# Tuning a minibinder against a Kocuria lipoprotein

The target was an LppP/LprE family lipoprotein from Kocuria.

Target sequence: MNSKQIRSTAIATGAASLLFLGSGVAAQAAPACPGTDPTDPYEADQAAAAEKCDGLTGQEAFDKKADDLPDSDDGHYTWTADSGIADTEHYDPCDGLSAITVSYATDEGVPAGSPGYFIVMLFHDGEYLGTDTAEAYEWTPEIERVDDDTLSIEYPYGHRDDAVGFEGTTESTFTWDEASDSVEHSGEFPDTF

Starting binder sequence: MSKEELIKELIKLTEESLPKAEGDEELKEILKSILEMIKKGEYKEVRKQVKKEENKAYVAKLNGNFWQSIGKLLKKMNKILIKLIK

Predicted structure:
């Protein structure tokens, strides 16, 4: 369900519902109508921004490109819209270098804090560029949008058996170069599968 | 394919990669180091380095370019290394 459908539902009942829901529910302010999901705190802001530039929300951008994500060379995982979970916190529908972190959802489930399969989708001005790495990696990356042209991604390594965290991180920086109309990489990539 | 045949093919691919690294002295030195590690049987370390170089070559894809010929060779090397390590 896209953001236009959410707005149409809100228009049909929204004036009264919006006022009422402001008193009762912190997210969306309406019961689960088509296209409303109060569990994603970024969706409403992204939908509003996307309308200004005829762009896509983070979930829509993920859904559109999920089948383009790289599979593993040894064949033990495959990315699809149905198998991936998108974190759209650092996505911008319209402007600058932005990102969606994707984690693989397995049929068997993975306990919280366990290793998994992660990859980052990269966008510039809302257009999909590709992924941060050629293949997935084991631990959740940490992303910072340093500015509109610069993403920093930290990759944990050296997970400790006592669950006290990691020995350290490696860091990649992706920078948009206006002169060459391209993205540049500096720093270190993670170990990948 | 036998382990010996896989190693021979891995060496061949690494040697084919050297002339394609012309103009990039850092990559040339990395490929020479990879060749020495293959000869010592250090396949896990070879794969770790090959994957790093594969990711660097992948950046060209982010800019709308197809894989360069070096990237294709690195990916073939990784597939052989997966078999050697298993």
């Amino acid at each position: 369900m896209n953001s236009k459908q959410i707005r149409s539902t809100a228009i049909a009942t929204g004036a009264a519902s919006l006022l009422f829901l402001g008193s009762g529910v912190a997210a969306q302010a309406a019961p689960a109508c088509p296209g409303t999901d109060p569990t994603d705190p970024y969706e409403a802001d992204q939908a509003a921004a996307a309308e200004k530039c005829d762009g896509l929300t983070g979930q829509e951008a993920f859904d559109k490109k999920a089948d383009d994500l790289p599979d593993s060379d040894d064949g033990h995982y495959t990315w699809t819209a149905d198998s991936g979970i998108a974190d759209t916190e650092h996505y911008d529908p319209c402007d600058g270098l932005s990102a969606i972190t994707v984690s693989y959802a397995t049929d068997e489930g993975v306990p919280a804090g366990s290793p998994g399969y992660f990859i980052v989708m990269l966008f510039h001005d809302g257009e999909y560029l590709g992924t941060d790495t050629a293949e997935a990696y084991e631990w959740t990356p940490e992303i910072e949008r340093v500015d509109d042209d610069t993403l920093s991604i930290e990759y944990p390594y050296g997970h400790r058996d006592d669950a006290v965290g990691f020995e350290g991180t490696t860091e990649s920086t992706f920078t948009w170069d206006e002169a060459s109309d391209s993205v540049e990489h500096s720093g270190e990539f993670p170990d990948t599968f | 394919m036998s382990k010996e045949e896989l190693i021979k093919e891995l060496i061949k691919l690494t040697e084919e990669s050297l002339p394609k690294a012309e103009g990039d002295e850092e990559l040339k030195e990395i490929l020479k180091s990879i060749l020495e590690m293959i000869k010592k049987g250090e396949y896990k370390e070879v794969r770790k380095q090959v994957k790093k170089e594969e990711n660097k070559a992948y950046v060209a894809k982010l800019n709308g370019n197809f894989w360069q010929s070096i990237g294709k060779l690195l990916k073939k090397m990784n597939k052989i290394l997966i078999k050697l390590i298993k």

All structures and binding changes described here were predicted by computer rather than measured.

## Round 1: K51->R + Y58->I

With K51->R + Y58->I, the binder ranked worse than the starting design, which remained the parent. K51 had formed a salt bridge with target E135, while Y58 had hydrogen-bonded to target T131 and rested against T133 and A134. Isoleucine lacks tyrosine's ring and hydroxyl, a plausible cost, but the variant could not be placed reliably and neither mutation could be singled out.

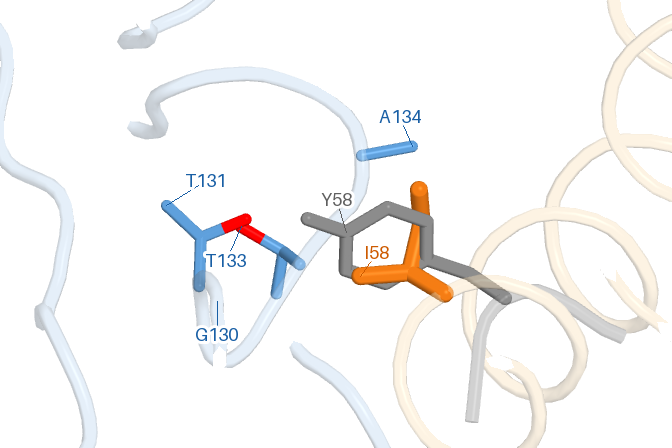
Y58->I beside target G130, T131, T133 and A134, with the old side chain gray, the new one orange and target residues blue. In every panel, a dashed line is a polar contact in that particular model; the description keeps to bonds found in a majority of the models.

## Round 2: K56->G

K56->G lowered predicted affinity. The lysine had leaned on target F189, and the variant's binding position was uncertain. Glycine probably gave up that contact and may also have loosened the binder's third helix.

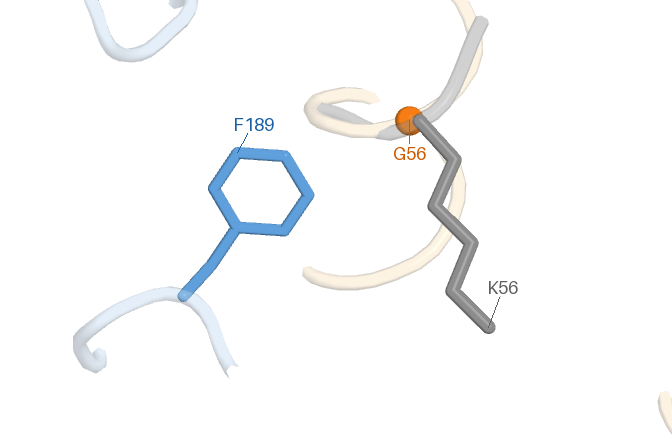
K56->G near target F189.

## Round 3: K48->I + L62->F

The modelled interface deteriorated sharply with K48->I + L62->F. K48 had only grazed target D191, whereas L62 had nestled among target L129, G130, F174 and V183. Phenylalanine may have been too bulky there, though with two mutations and no dependable structure, that remained a guess.

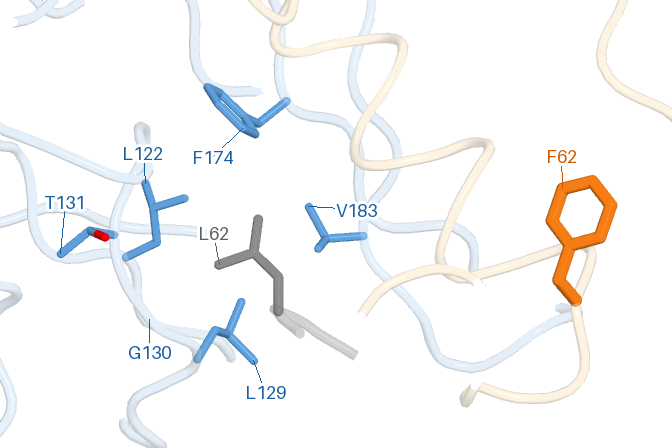
L62->F overlaid on the parent's pose, among target L122, L129, G130, T131, F174 and V183.

## Round 4: V59->E

V59->E ranked far worse. The valine had sat against target H185, and no convincing arrangement emerged for its replacement. Burying a charge is costly, so glutamate probably suited this largely nonpolar neighborhood poorly.

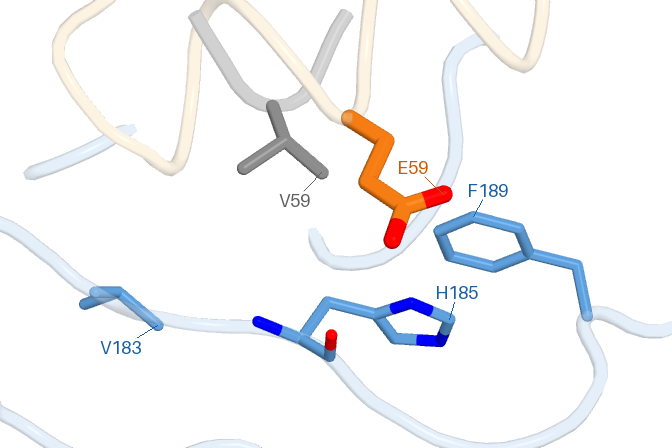
V59->E with target V183, H185 and F189.

## Round 5: K56->L + V59->G

Predicted affinity was lower for K56->L + V59->G. The original side chains had touched target F189 and H185, respectively, and the new contacts were uncertain. Glycine could have left a gap or weakened the helix, but its effect could not be separated from leucine's.

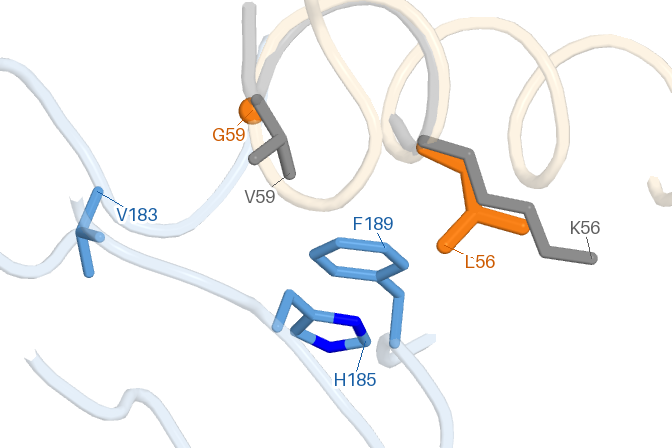
K56->L + V59->G overlaid on the parent's pose, near target V183, H185 and F189.

## Round 6: E54->Q + L62->N

E54->Q + L62->N improved the modelled interface, and this design became the parent. E54 had been close to two other negative charges, target D73 and E135, so neutral glutamine plausibly eased repulsion. N62 surrendered leucine's hydrophobic contacts and merely brushed target S182. Meanwhile, binder V59 shifted from target H185 to F174 and F189. Either mutation, or both, could have driven the gain.

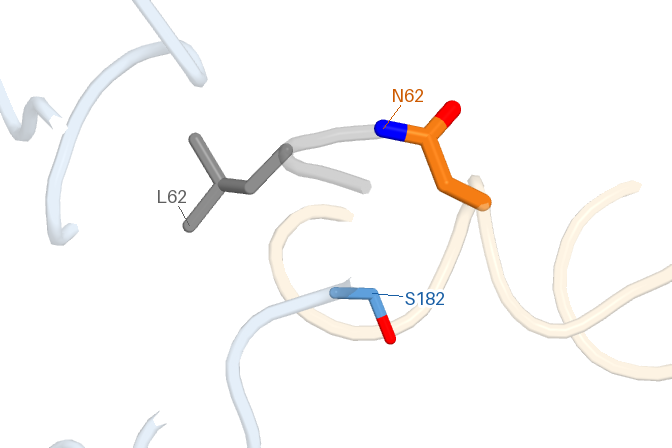
L62->N near target S182, with the old binder overlaid on the new pose.

## Round 7: Q54->R

Q54->R raised predicted affinity and was carried forward. Glutamine had made only glancing contacts, but arginine formed salt bridges with target D73 and E135 and lay against A134. A positive charge appeared to suit this acidic patch. Binder K51 also switched its salt bridge from target E135 to D191, and binder N62 gained a hydrogen bond to the target's L129 backbone.

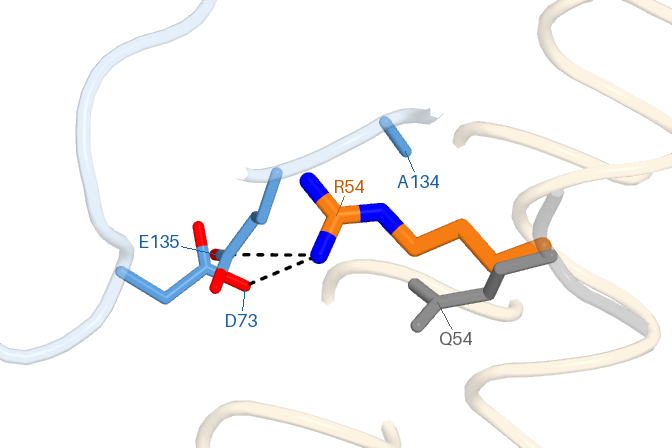
Q54->R with target D73, A134 and E135.

## Round 8: K51->R

On its own, K51->R ranked far worse than the parent. Arginine added hydrogen bonds to target T192 and F193 but lost the salt bridge to D191. Binder K75 also lost its bridge to target D73. The charge pairs seemingly mattered more than the added bonds.

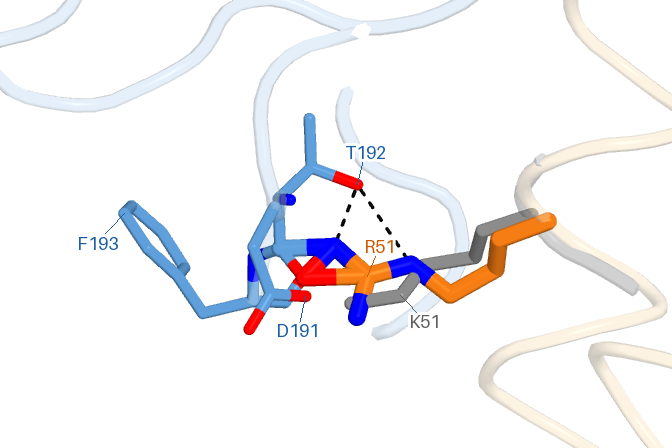
K51->R beside target D191, T192 and F193.

## Round 9: R54->M

Predicted affinity fell steeply with R54->M. The variant had no trustworthy binding position, but uncharged methionine could not have kept arginine's salt bridges to target D73 and E135. This suggested that a long side chain was no substitute for charge.

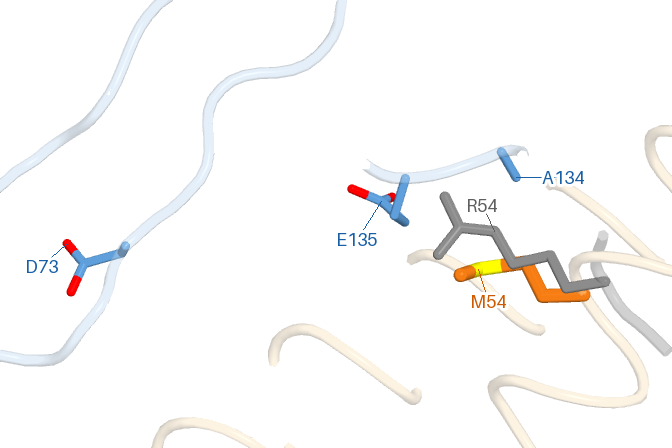
R54->M near target D73, A134 and E135.

## Round 10: N55->R + I82->Y

The pair N55->R + I82->Y ranked far worse. N55 had fitted against target T133 and F189 while hydrogen-bonding to the A134 backbone. I82, on the binder's fourth helix, had touched target D73 and D74. Either larger replacement might have crowded the interface, but the predicted complex was too uncertain to tell.

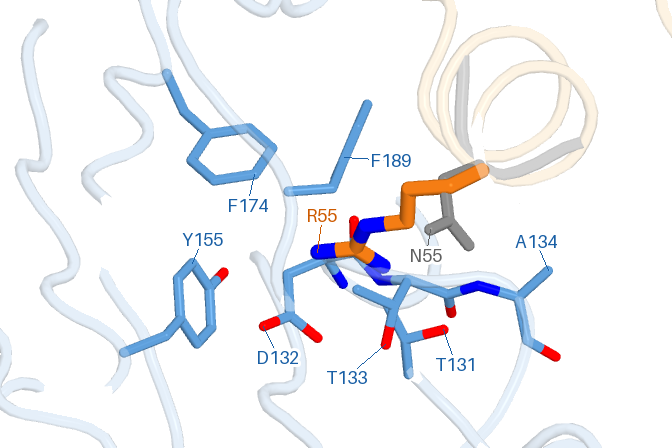
N55->R overlaid on the parent's pose, with target residues including T133, A134 and F189.

## Round 11: K51->R + G64->D

K51->R + G64->D made the modelled interface deteriorate badly. R51 paired with target E135 instead of D191, and binder K61 lost its hydrogen bond to the target's L129 backbone. Position 64, in a binder loop, had no lasting target contact before or after, so the contacts left its role unexplained.

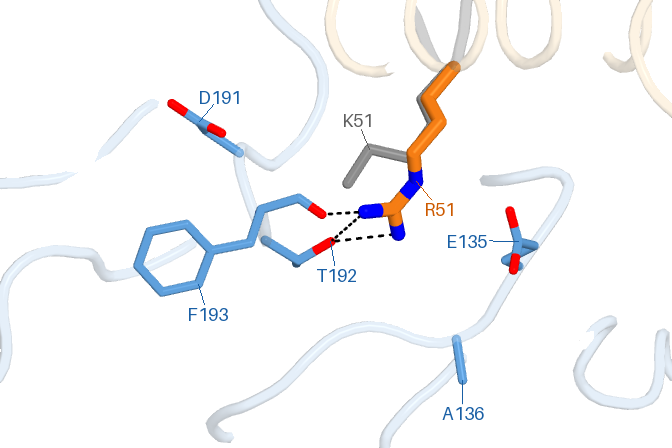
K51->R among target E135, A136, D191, T192 and F193.

## Round 12: R54->E + N65->D

With R54->E + N65->D, predicted affinity was much lower. Glutamate erased arginine's salt bridges and put a negative charge beside target D73, while binder K51 swung from target D191 back to E135. Binder position 65 made no consistent contact in either form. The charge reversal was the likelier cause, though it was not tested alone.

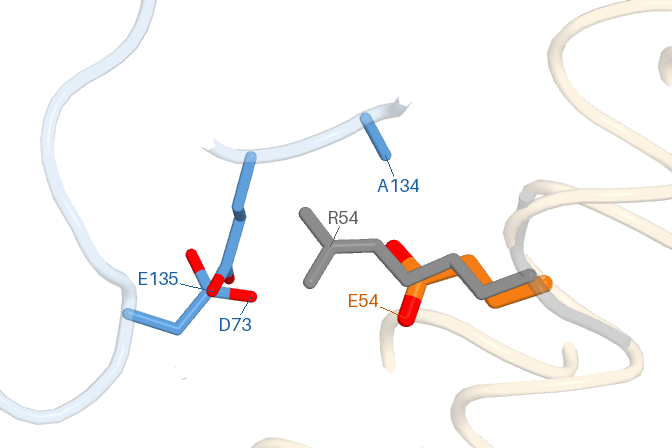
R54->E beside target D73, A134 and E135.

## Round 13: A60->N + N63->K

A60->N + N63->K ranked better and became the new parent. N63 had hydrogen-bonded to target S182, whereas the longer lysine lay against it and reached target E184 to form a salt bridge. N60 lightly touched target V183, where alanine had made no regular contact. The added charge pair offered a reasonable explanation, but both mutations may have contributed.

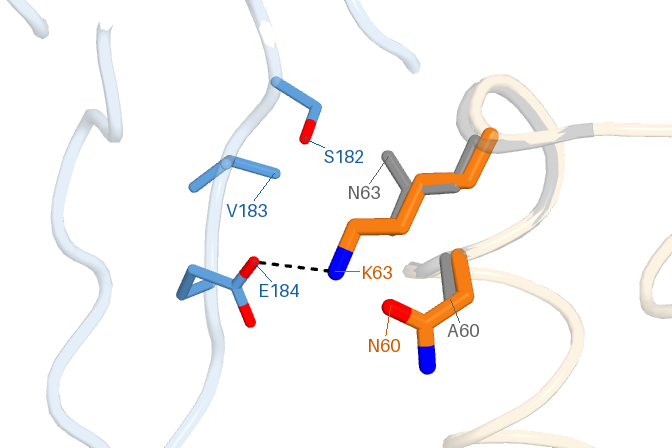
A60->N + N63->K with target S182, V183 and E184.

## Round 14: K51->R + V59->P

The modelled interface deteriorated with K51->R + V59->P. Arginine again traded target D191 for E135. Proline kept valine's contact with target F174 but lost F189, and binder Y58 no longer rested on target T131. Proline tends to distort helices, so both mutations were plausible liabilities.

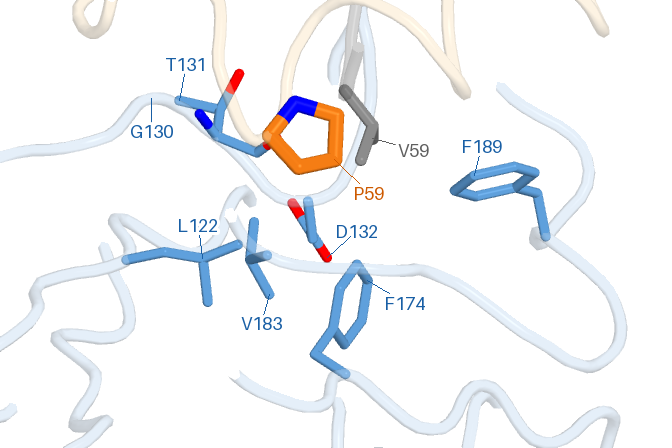
V59->P with target residues including T131, F174, V183 and F189.

## Round 15: K51->R

Applied alone to the updated parent, K51->R gave a much lower predicted affinity. Arginine contacted target T192, but the D191 salt bridge vanished again. Every variant with this mutation had fallen behind its parent, suggesting that arginine's broader tip fitted the site poorly despite sharing lysine's charge.

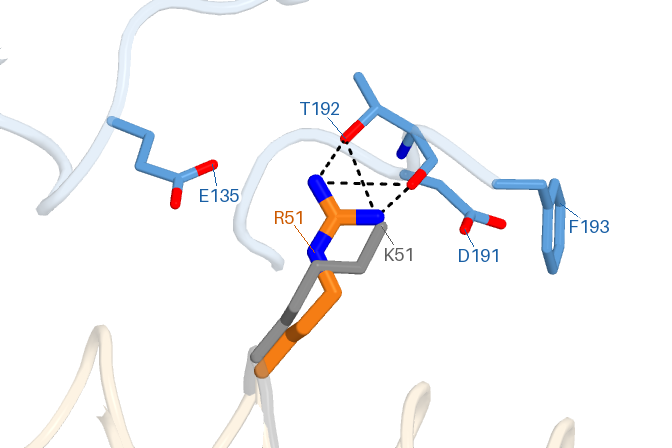
K51->R near target E135, D191, T192 and F193.

## What this target wants from a binder

The best design came from round 13. It carried E54->R + A60->N + L62->N + N63->K, ranked far better than the start and had a confidently predicted interface.

Final binder sequence: MSKEELIKELIKLTEESLPKAEGDEELKEILKSILEMIKKGEYKEVRKQVKKERNKAYVNKNKGNFWQSIGKLLKKMNKILIKLIK

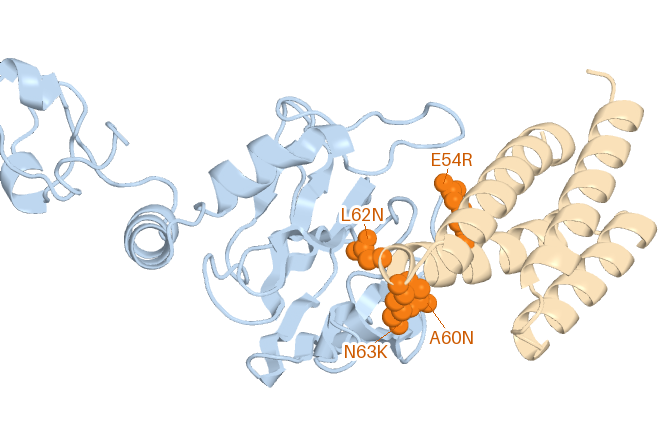
The final complex, with the target pale blue, the binder pale orange and side chains that differ from the start as orange spheres.

The predictions favored positive charges along the binder's third helix, matched to the target's acids. The clearest case was R54, bridging target D73 and E135. K51 paired with target D191, and K63, supported only by a double mutation, with target E184.

Between those charges, the favored binder kept a compact polar N55 at the target's A134 backbone, an aromatic Y58 at target T131 and a small hydrophobic V59 against target F174 and F189. Binder K61 and N62 hydrogen-bonded to the target's L129 backbone, while K75, N78, K79 and I82 on the fourth helix gathered around target D73.

The predictions argued against arginine at binder position 51, neutral or acidic residues at 54, glycine at 56 and glutamate at 59. Evidence from paired mutations alone also cautioned against bulk at 55 or 62, losing the ring at 58, and glycine or proline at 59.